The target is a DUF1266 domain-containing protein from Marinobacter.

Target sequence: MTDFALTEEQRQWLFGLSSPMVAINVDAEASYLEPAMWPDHKTPEFLALEDSWGISNRDDLLSTVAQMTDDGHATSIPTDYWRWPQQTPSERAQARACPDPEPQHLLETFVDRTAVLTGQGGIRAWDLARMGFLLRSGYFLSYLDEAEMLHLHLQLALRARYWYQSWDQYLAGFLCGRLLWRTLNCDSADEVAELLLGNAAQEWLEPLFRELNTAFTNPANSLPWDLELPHSERPDSLPEMLT

Starting nanobody binder, numbered sequentially: QVQLQESGGGLVQAGGSLTLSCAVSGLKLSTNRVGWFRQAPGKEREFVAAIYVRFGITYYTDSVKGRFTISRDNAKNTVFLQMNSLKPEDTAVYYCAAPRNEFPGLYSNEKIYKYWGQGTQVTVSS

Predicted structure:
Amino acid sequence: MTDFALTEEQRQWLFGLSSPMVAINVDAEASYLEPAMWPDHKTPEFLALEDSWGISNRDDLLSTVAQMTDDGHATSIPTDYWRWPQQTPSERAQARACPDPEPQHLLETFVDRTAVLTGQGGIRAWDLARMGFLLRSGYFLSYLDEAEMLHLHLQLALRARYWYQSWDQYLAGFLCGRLLWRTLNCDSADEVAELLLGNAAQEWLEPLFRELNTAFTNPANSLPWDLELPHSERPDSLPEMLT
Amino acid sequence: QVQLQESGGGLVQAGGSLTLSCAVSGLKLSTNRVGWFRQAPGKEREFVAAIYVRFGITYYTDSVKGRFTISRDNAKNTVFLQMNSLKPEDTAVYYCAAPRNEFPGLYSNEKIYKYWGQGTQVTVSS
């Protein structure tokens, strides 16, 4: 038993951090509000955690969350959102004026166009939302109990509030991160340009953006970003992580 | 359809150098990650180095930092591992590997790598 207790609004707020992953999975019956994310009648085999994430047990899950929460795609895809607020208008204009862009220059152009939306947190939300997805999926698969899942979610919330000032910034960070992640499979600079700066971006993101903004059960649509969250003591069953 | 083939292994004296090659076919190398792993006799396979092929971002396990360099040649669909200042403890079968899908997990987690080469032996004599 823990002394730790969350109100219903606090629990919902935490699940808002993985709401973009719910939106991607609504056709598979993912729920914004269910702690385990999926209904009980789903079978564990439909989750492709081993194939996609290399996660086949609790230790794999914990190792992945422990490392990728702070050292995921936000650090491995070379974007400089943290630098954008300090650039002068001339510096930004120079970054845009490239007649024959290399893939890295295309990423820099994308950052310049989107940094006002994400703030300095950039694509950190892409990692945080996916870690929230892994925590709720781990609970579904019985790799974690509820207290462990909620404790680790609070550690994600501390990071989300460190990087972002609003649900809008957080969700923009996720959408930008998803698009940048897709460039990892592009074969040429032309494909990167089409994906990041052309019509493919709209086709890829529009259904997700519409779901996120219209789902009335999505906590990000109803709860304030600055909702008070409690401190959580680490359950004895959980190793020290995400301090 | 996807194939990875290592080459360049052999016997070398401590302090020497070798360059391993990983030729990749059937995969879009220019947009994906390639990793090198190694397995010493009686030991578990361990991560050595990885590269995000498009952006040239590299990762190394601590024991090889400063001695090994991973690189690529997009025109030849080939990834290289330059191994300098070799030590007897670097003796192992070296494998290159690539993930299959768009959700790569932790770059050092061998379970995300779905395509593997046959391996090439590196032996470092003292």
């Amino acid at each position: 038993m823990t002394d730790f207790a969350l109100t219903e609004e606090q629990r919902q707020w935490l699940f808002g951090l993985s709401s973009p992953m719910v939106a991607i999975n609504v056709d598979a019956e993912a729920s914004y509000l269910e702690p385990a994310m999926w209904p009980d009648h789903k079978t564990p085999e439909f989750l492709a955690l081993e194939d996609s994430w290399g996660i086949s047990n609790r230790d794999d899950l914990l190792s992945t969350v422990a490392q990728m929460t702070d050292d995921g795609h936000a650090t491995s895809i070379p974007t400089d959102y943290w630098r954008w607020p300090q650039q002068t208008p001339s510096e930004r204009a120079q970054a845009r004026a490239c007649p024959d862009p290399e893939p890295q220059h295309l990423l820099e152009t994308f950052v310049d166009r989107t940094a006002v939306l994400t703030g300095q947190g950039g694509i950190r939300a892409w990692d945080l939302a996916r870690m929230g997805f892994l925590l709720r999926s781990g609970y579904f698969l019985s790799y974690l109990d509820e207290a462990e899942m909620l404790h680790l979610h609070l550690q994600l919330a501390l990071r989300a509030r460190y990087w972002y000032q609003s649900w809008d910034q957080y969700l923009a960070g996720f959408l930008c991160g998803r698009l940048l992640w897709r460039t990892l499979n592009c074969d040429s600079a032309d494909e990167v340009a089409e994906l990041l700066l052309g019509n493919a971006a709209q086709e890829w993101l529009e259904p997700l953006f519409r779901e996120l903004n219209t789902a009335f059960t999505n906590p990000a649509n109803s709860l304030p970003w600055d909702l008070e969250l409690p401190h959580s003591e680490r359950p004895d069953s959980l190793p020290e992580m995400l301090t | 359809q996807v194939q990875l083939q290592e080459s360049g292994g052999g016997l070398v004296q401590a302090g020497g150098s070798l360059t391993l090659s990983c030729a990749v076919s059937g995969l879009k190398l220019s947009t994906n990650r390639v990793g090198w792993f190694r397995q010493a006799p009686g030991k578990e396979r361990e991560f050595v180095a990885a590269i995000y092929v498009r952006f040239g971002i590299t990762y190394y396990t601590d024991s090889v930092k400063g001695r090994f360099t991973i690189s690529r040649d997009n025109a030849k669909n080939t990834v290289f591992l330059q191994m300098n200042s070799l030590k007897p403890e670097d003796t192992a079968v070296y494998y290159c590997a690539a993930p299959r899908n768009e959700f790569p997990g932790l770059y050092s987690n061998e379970k995300i790598y779905k395509y593997w080469g046959q391996g090439t032996q590196v032996t470092v004599s003292s």

All structures and changes in binding described here are computed, not measured.

## Design 1: K28→T

Given K28→T in CDR1, the binder is expected to roughly equal the starting design in binding. Lysine forms a salt bridge with target D187, whereas threonine has no lasting partner, so the bridge seems to contribute little. The starting design stays.

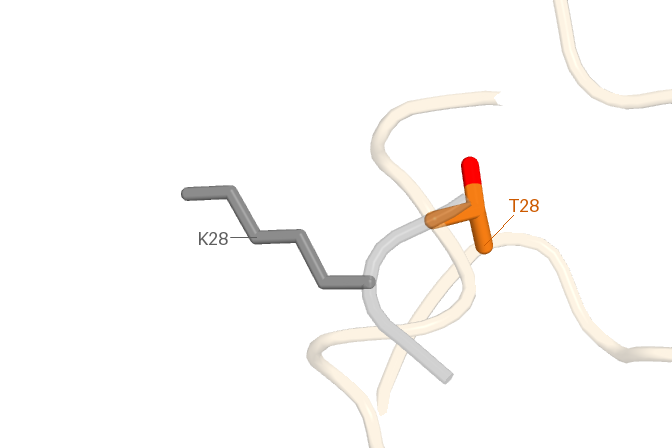
K28→T, with the old side chain overlaid in gray and the new in orange; target residues, otherwise blue, are too distant to appear. Each close-up shows one of several predicted models, with close polar atoms joined by dashes; the text follows the consensus of the predictions, so the two can differ.

## Design 2: Y59→F, F103→V

Here Y59→F and F103→V are examined. Predicted binding is enhanced, and both are kept. In CDR2, either ring at 59 rests against target S76. In CDR3, F103 only grazes target S52 and W181, while the smaller valine settles against S52. Binder G105 gains a backbone hydrogen bond to that serine, suggesting a closer loop fit, although binder E102 leaves target W181.

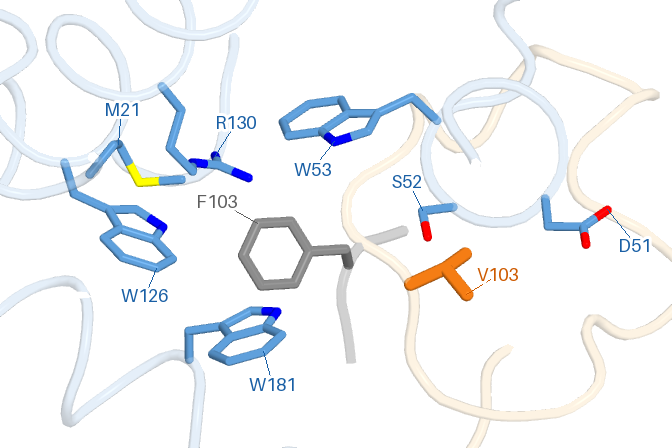
F103→V near target S52, W53 and W181.

## Design 3: K28→T, P104→Q

Compared with the best design so far, K28→T with P104→Q produces tighter predicted binding, and both carry forward. Glutamine retains proline's contacts with target S52 and W53, reaches W181, and hydrogen-bonds to R130 through both side chain and backbone. It also forms a backbone hydrogen bond with target S52, plausibly using the NH that proline lacks. Since K28→T alone was neutral, glutamine probably supplies the gain.

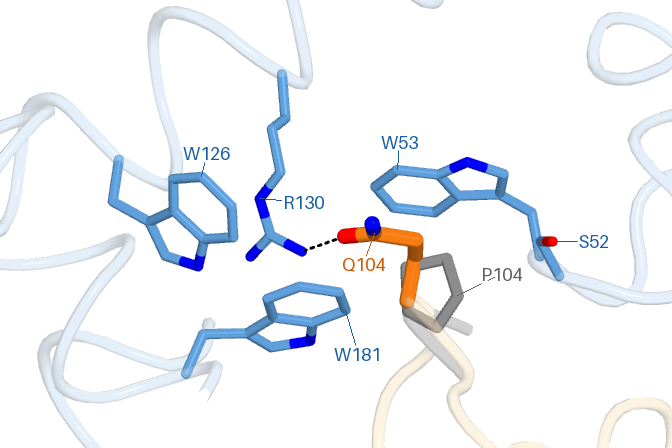
P104→Q among target S52, W53, R130 and W181.

## Design 4: Y107→F, I112→F

Given Y107→F and I112→F, binding is expected to fall short of the best design so far. F107 adds target H73 to its S76 contact, and F112 presses on target S52, W53 and G54, which isoleucine only brushes. However, binder G105 and N109 lose hydrogen bonds to that stretch of backbone, which may outweigh the added packing. Neither mutation is kept.

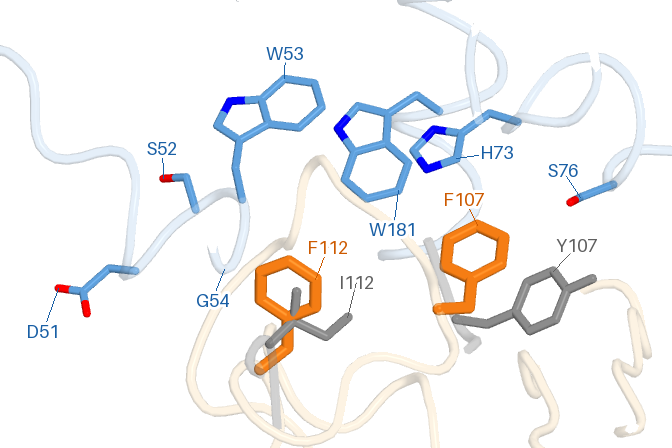
Y107→F and I112→F with target S52, W53, G54, H73 and S76.

## Design 5: S30→N

Here S30→N is examined, and modelled binding is essentially unaffected. Serine has no stable contact, while asparagine reaches target D187. Touching this loop residue apparently adds little, and the mutation is dropped.

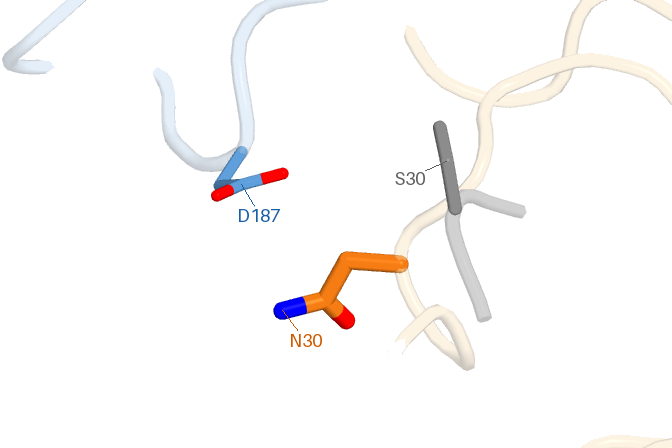
S30→N beside target D187.

## Design 6: N32→L, Q104→R, S108→R

Together, N32→L, Q104→R and S108→R produce looser predicted binding than the best design so far. R108 gains a salt bridge with target D71, while L32 loses a faint contact with target N185. R104 preserves glutamine's backbone bonds but loses its packing against target W181 and its side-chain bond to R130. A positive charge beside that arginine may be unfavorable, though the mutations are not tested separately. All are discarded.

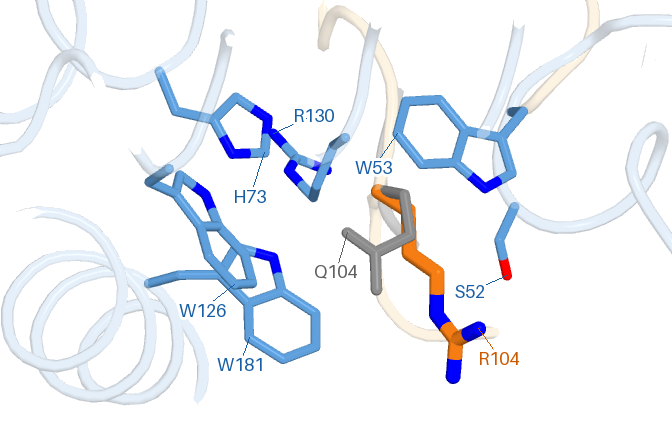
Q104→R near target S52, W53, R130 and W181.

## Design 7: F55→L

Given F55→L in CDR2, the binder is expected to far surpass the best design so far in binding. Phenylalanine touches target P103, T183 and V192; leucine instead lies against C186 and S188. Binder N32 gains a hydrogen bond to the backbone of target L184, and binder I57 packs against that leucine. The smaller side chain may let neighboring loops seat better. L55 is kept.

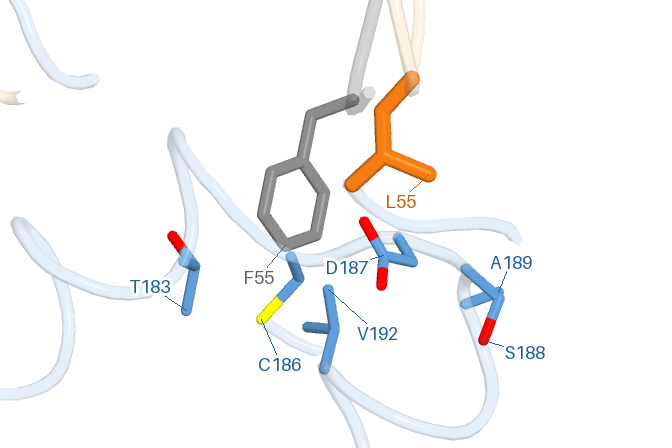
F55→L with target T183, C186, S188 and V192.

## Design 8: N32→R, L106→N, Y107→W

Here N32→R, L106→N and Y107→W are examined. Predicted binding is greatly diminished, and none is retained. R32 loses asparagine's hydrogen bonds to target L184 and N185. L106 covers target Q67, M68, G72 and H73, whereas polar N106 bonds to Q67 and packs only against M68. W107 gives up tyrosine's hydrogen bond to target S76. Any of these losses could matter.

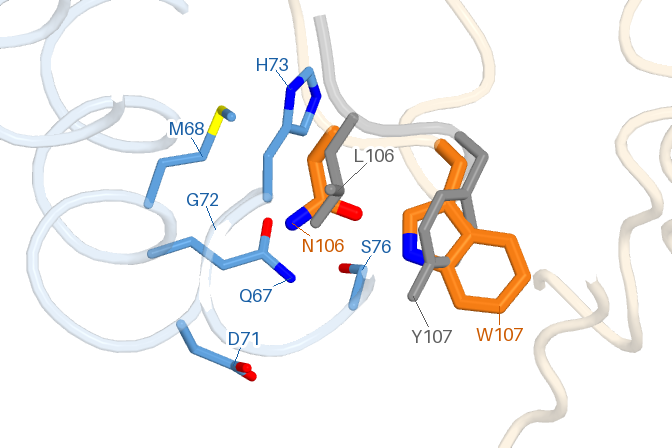
L106→N and Y107→W near target Q67, M68, H73 and S76.

## Design 9: R33→T, K111→S

Against the best design so far, R33→T with K111→S produces much looser computed binding. Serine still touches target G54 but cannot replace lysine's salt bridge with D60. That is a plausible cost, though T33 also loses arginine's glancing contact with target N185. Both mutations are dropped.

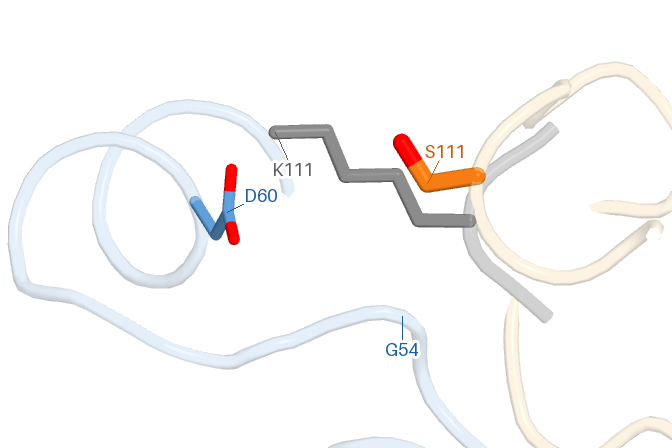
K111→S beside target G54 and D60.

## Design 10: N32→L, V103→N

Given N32→L and V103→N, binding is expected to fall far short of the best design so far. Leucine's nonpolar side chain cannot reproduce N32's hydrogen bonds to target L184 and N185. N103 still contacts target S52 and adds a backbone bond to W181, so position 32 is the likelier, though unproven, cause. Neither is kept.

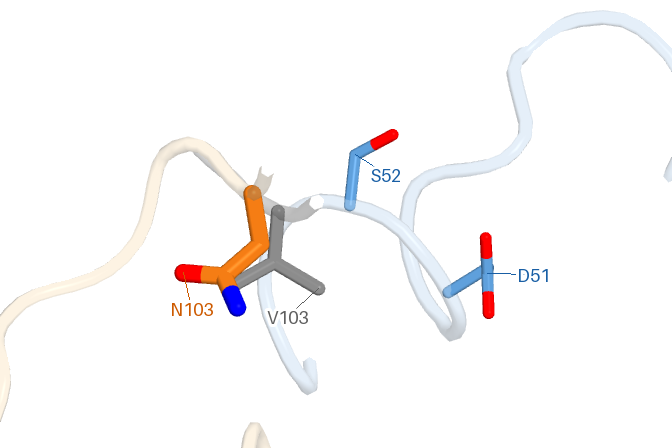
V103→N beside target D51 and S52.

## Design 11: R54→I, Y107→P

Here R54→I and Y107→P are examined, leaving predicted binding about the same. I54 trades arginine's salt bridge with target D187 for packing across D187 and S188. P107 loses tyrosine's hydrogen bond and packing with target S76. These contacts may be dispensable, or the effects may cancel. The pair is not adopted.

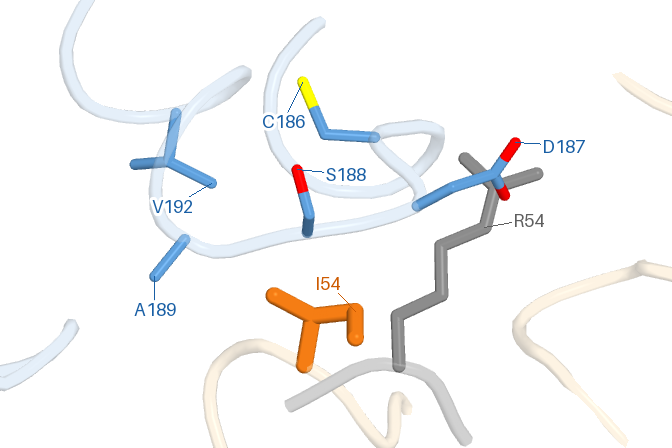
R54→I near target D187 and S188.

## Design 12: T31→R, R54→I, E102→D

T31→R, R54→I and E102→D produce tighter predicted binding than the best design so far, and all carry forward. R31 skims target D187, where threonine had no stable contact, and I54 again replaces a salt bridge with packing. The shorter D102 keeps glutamate's contacts with target W181 and N185, adding a salt bridge to R182 and a backbone bond to N185. Binder N32 and R33 also close against target L184. A better fit along this helix may explain the gain, but no single mutation can be credited.

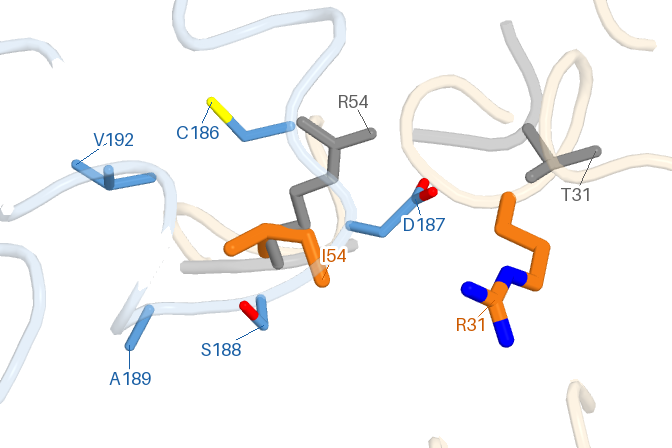
R54→I and T31→R with target C186, D187 and S188.

## Design 13: N109→Y

Given N109→Y, the binder is expected to roughly match the best design so far in binding. Tyrosine exchanges a hydrogen bond to the target's W53 backbone for one to D60 and contact with G54, while binder V103 and I112 lose packing. The trade appears even, and N109 stays.

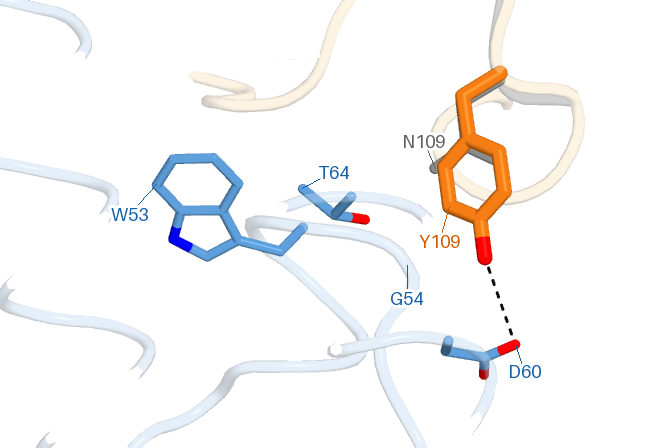
N109→Y near target W53, G54 and D60.

## Design 14: I54→K, N101→Y

Here I54→K and N101→Y are examined. Modelled binding is sharply diminished, and both are discarded. K54 touches target D187 without a salt bridge and loses S188, while Y101 contacts target N185 as asparagine does. Binder N32 loses its hydrogen bonds to the backbone of target T183 and L184, suggesting an indirect disturbance by either mutation.

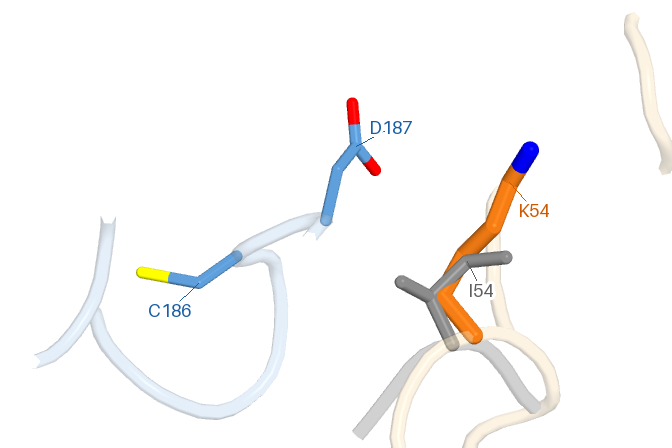
I54→K beside target C186 and D187.

## Design 15: R33→S, I57→L

Relative to the best design so far, R33→S with I57→L produces much looser predicted binding. L57 adds target I77 to its P78 contact, but the short S33 loses arginine's packing against target L184 and hydrogen bond to N185. Binder N32 again loses its bonds to target T183 and L184, so a loosened CDR1 is the likely cost. Neither mutation is kept.

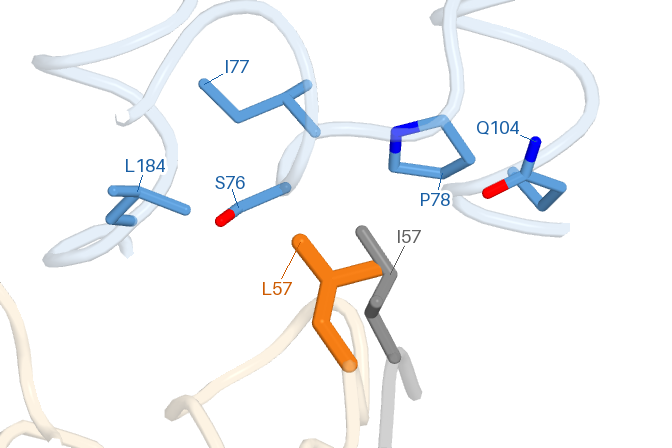
I57→L near target I77, P78 and L184.

## Design 16: F59→Y

Given the reversion F59→Y, binding is expected to fall short of the best design so far. Both rings contact target S76, and tyrosine adds a hydrogen bond to its backbone, while binder V103 slips from target S52. These contacts do not clearly explain the decline. F59 stays.

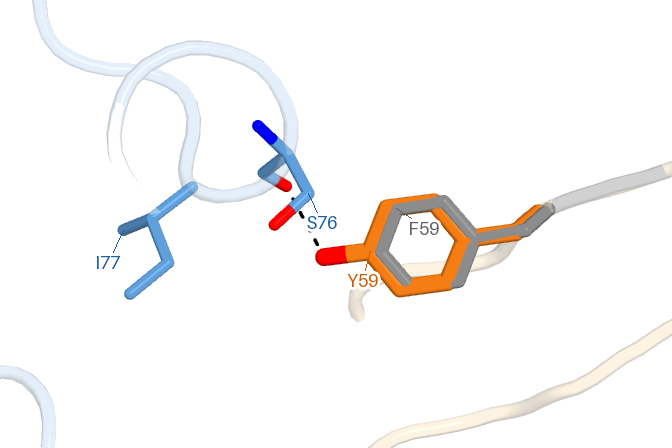
F59→Y beside target S76 and I77.

## What the predictions favor

Design 12 is the overall best, with a confidently modelled interface and far stronger predicted binding than the start. It carries K28→T, T31→R, R54→I, F55→L, Y59→F, E102→D, F103→V and P104→Q.

Final sequence: QVQLQESGGGLVQAGGSLTLSCAVSGLTLSRNRVGWFRQAPGKEREFVAAIYVILGITFYTDSVKGRFTISRDNAKNTVFLQMNSLKPEDTAVYYCAAPRNDVQGLYSNEKIYKYWGQGTQVTVSS

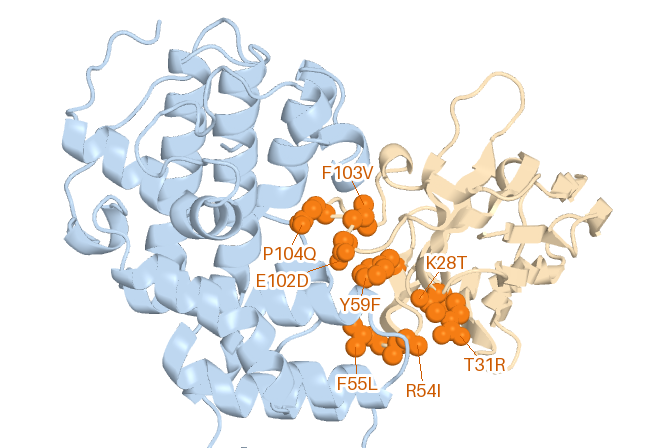
The final complex, with the target pale blue, the binder pale orange and mutated side chains as orange spheres.

The predictions favor a CDR3 that lies against the target's S52 backbone, with compact V103, neutral polar Q104 bonding to target R130, and G105. Around these, they favor acidic D102 facing target R182, hydrophobic L106 against target Q67 and M68, and positive K111 reaching target D60. Several of these preferences are inferred from combined mutations.

Along target T183 to C186, the models favor hydrogen bonds from binder N32 and R33. In CDR2, single mutations support leucine over phenylalanine at 55 and phenylalanine over tyrosine at 59.

The predictions argue against replacing binder N32, R33, Q104 or K111, or adding bulk at the expense of several backbone hydrogen bonds. Salt bridges to target D187 appear optional, and an extra contact alone does not ensure tighter predicted binding.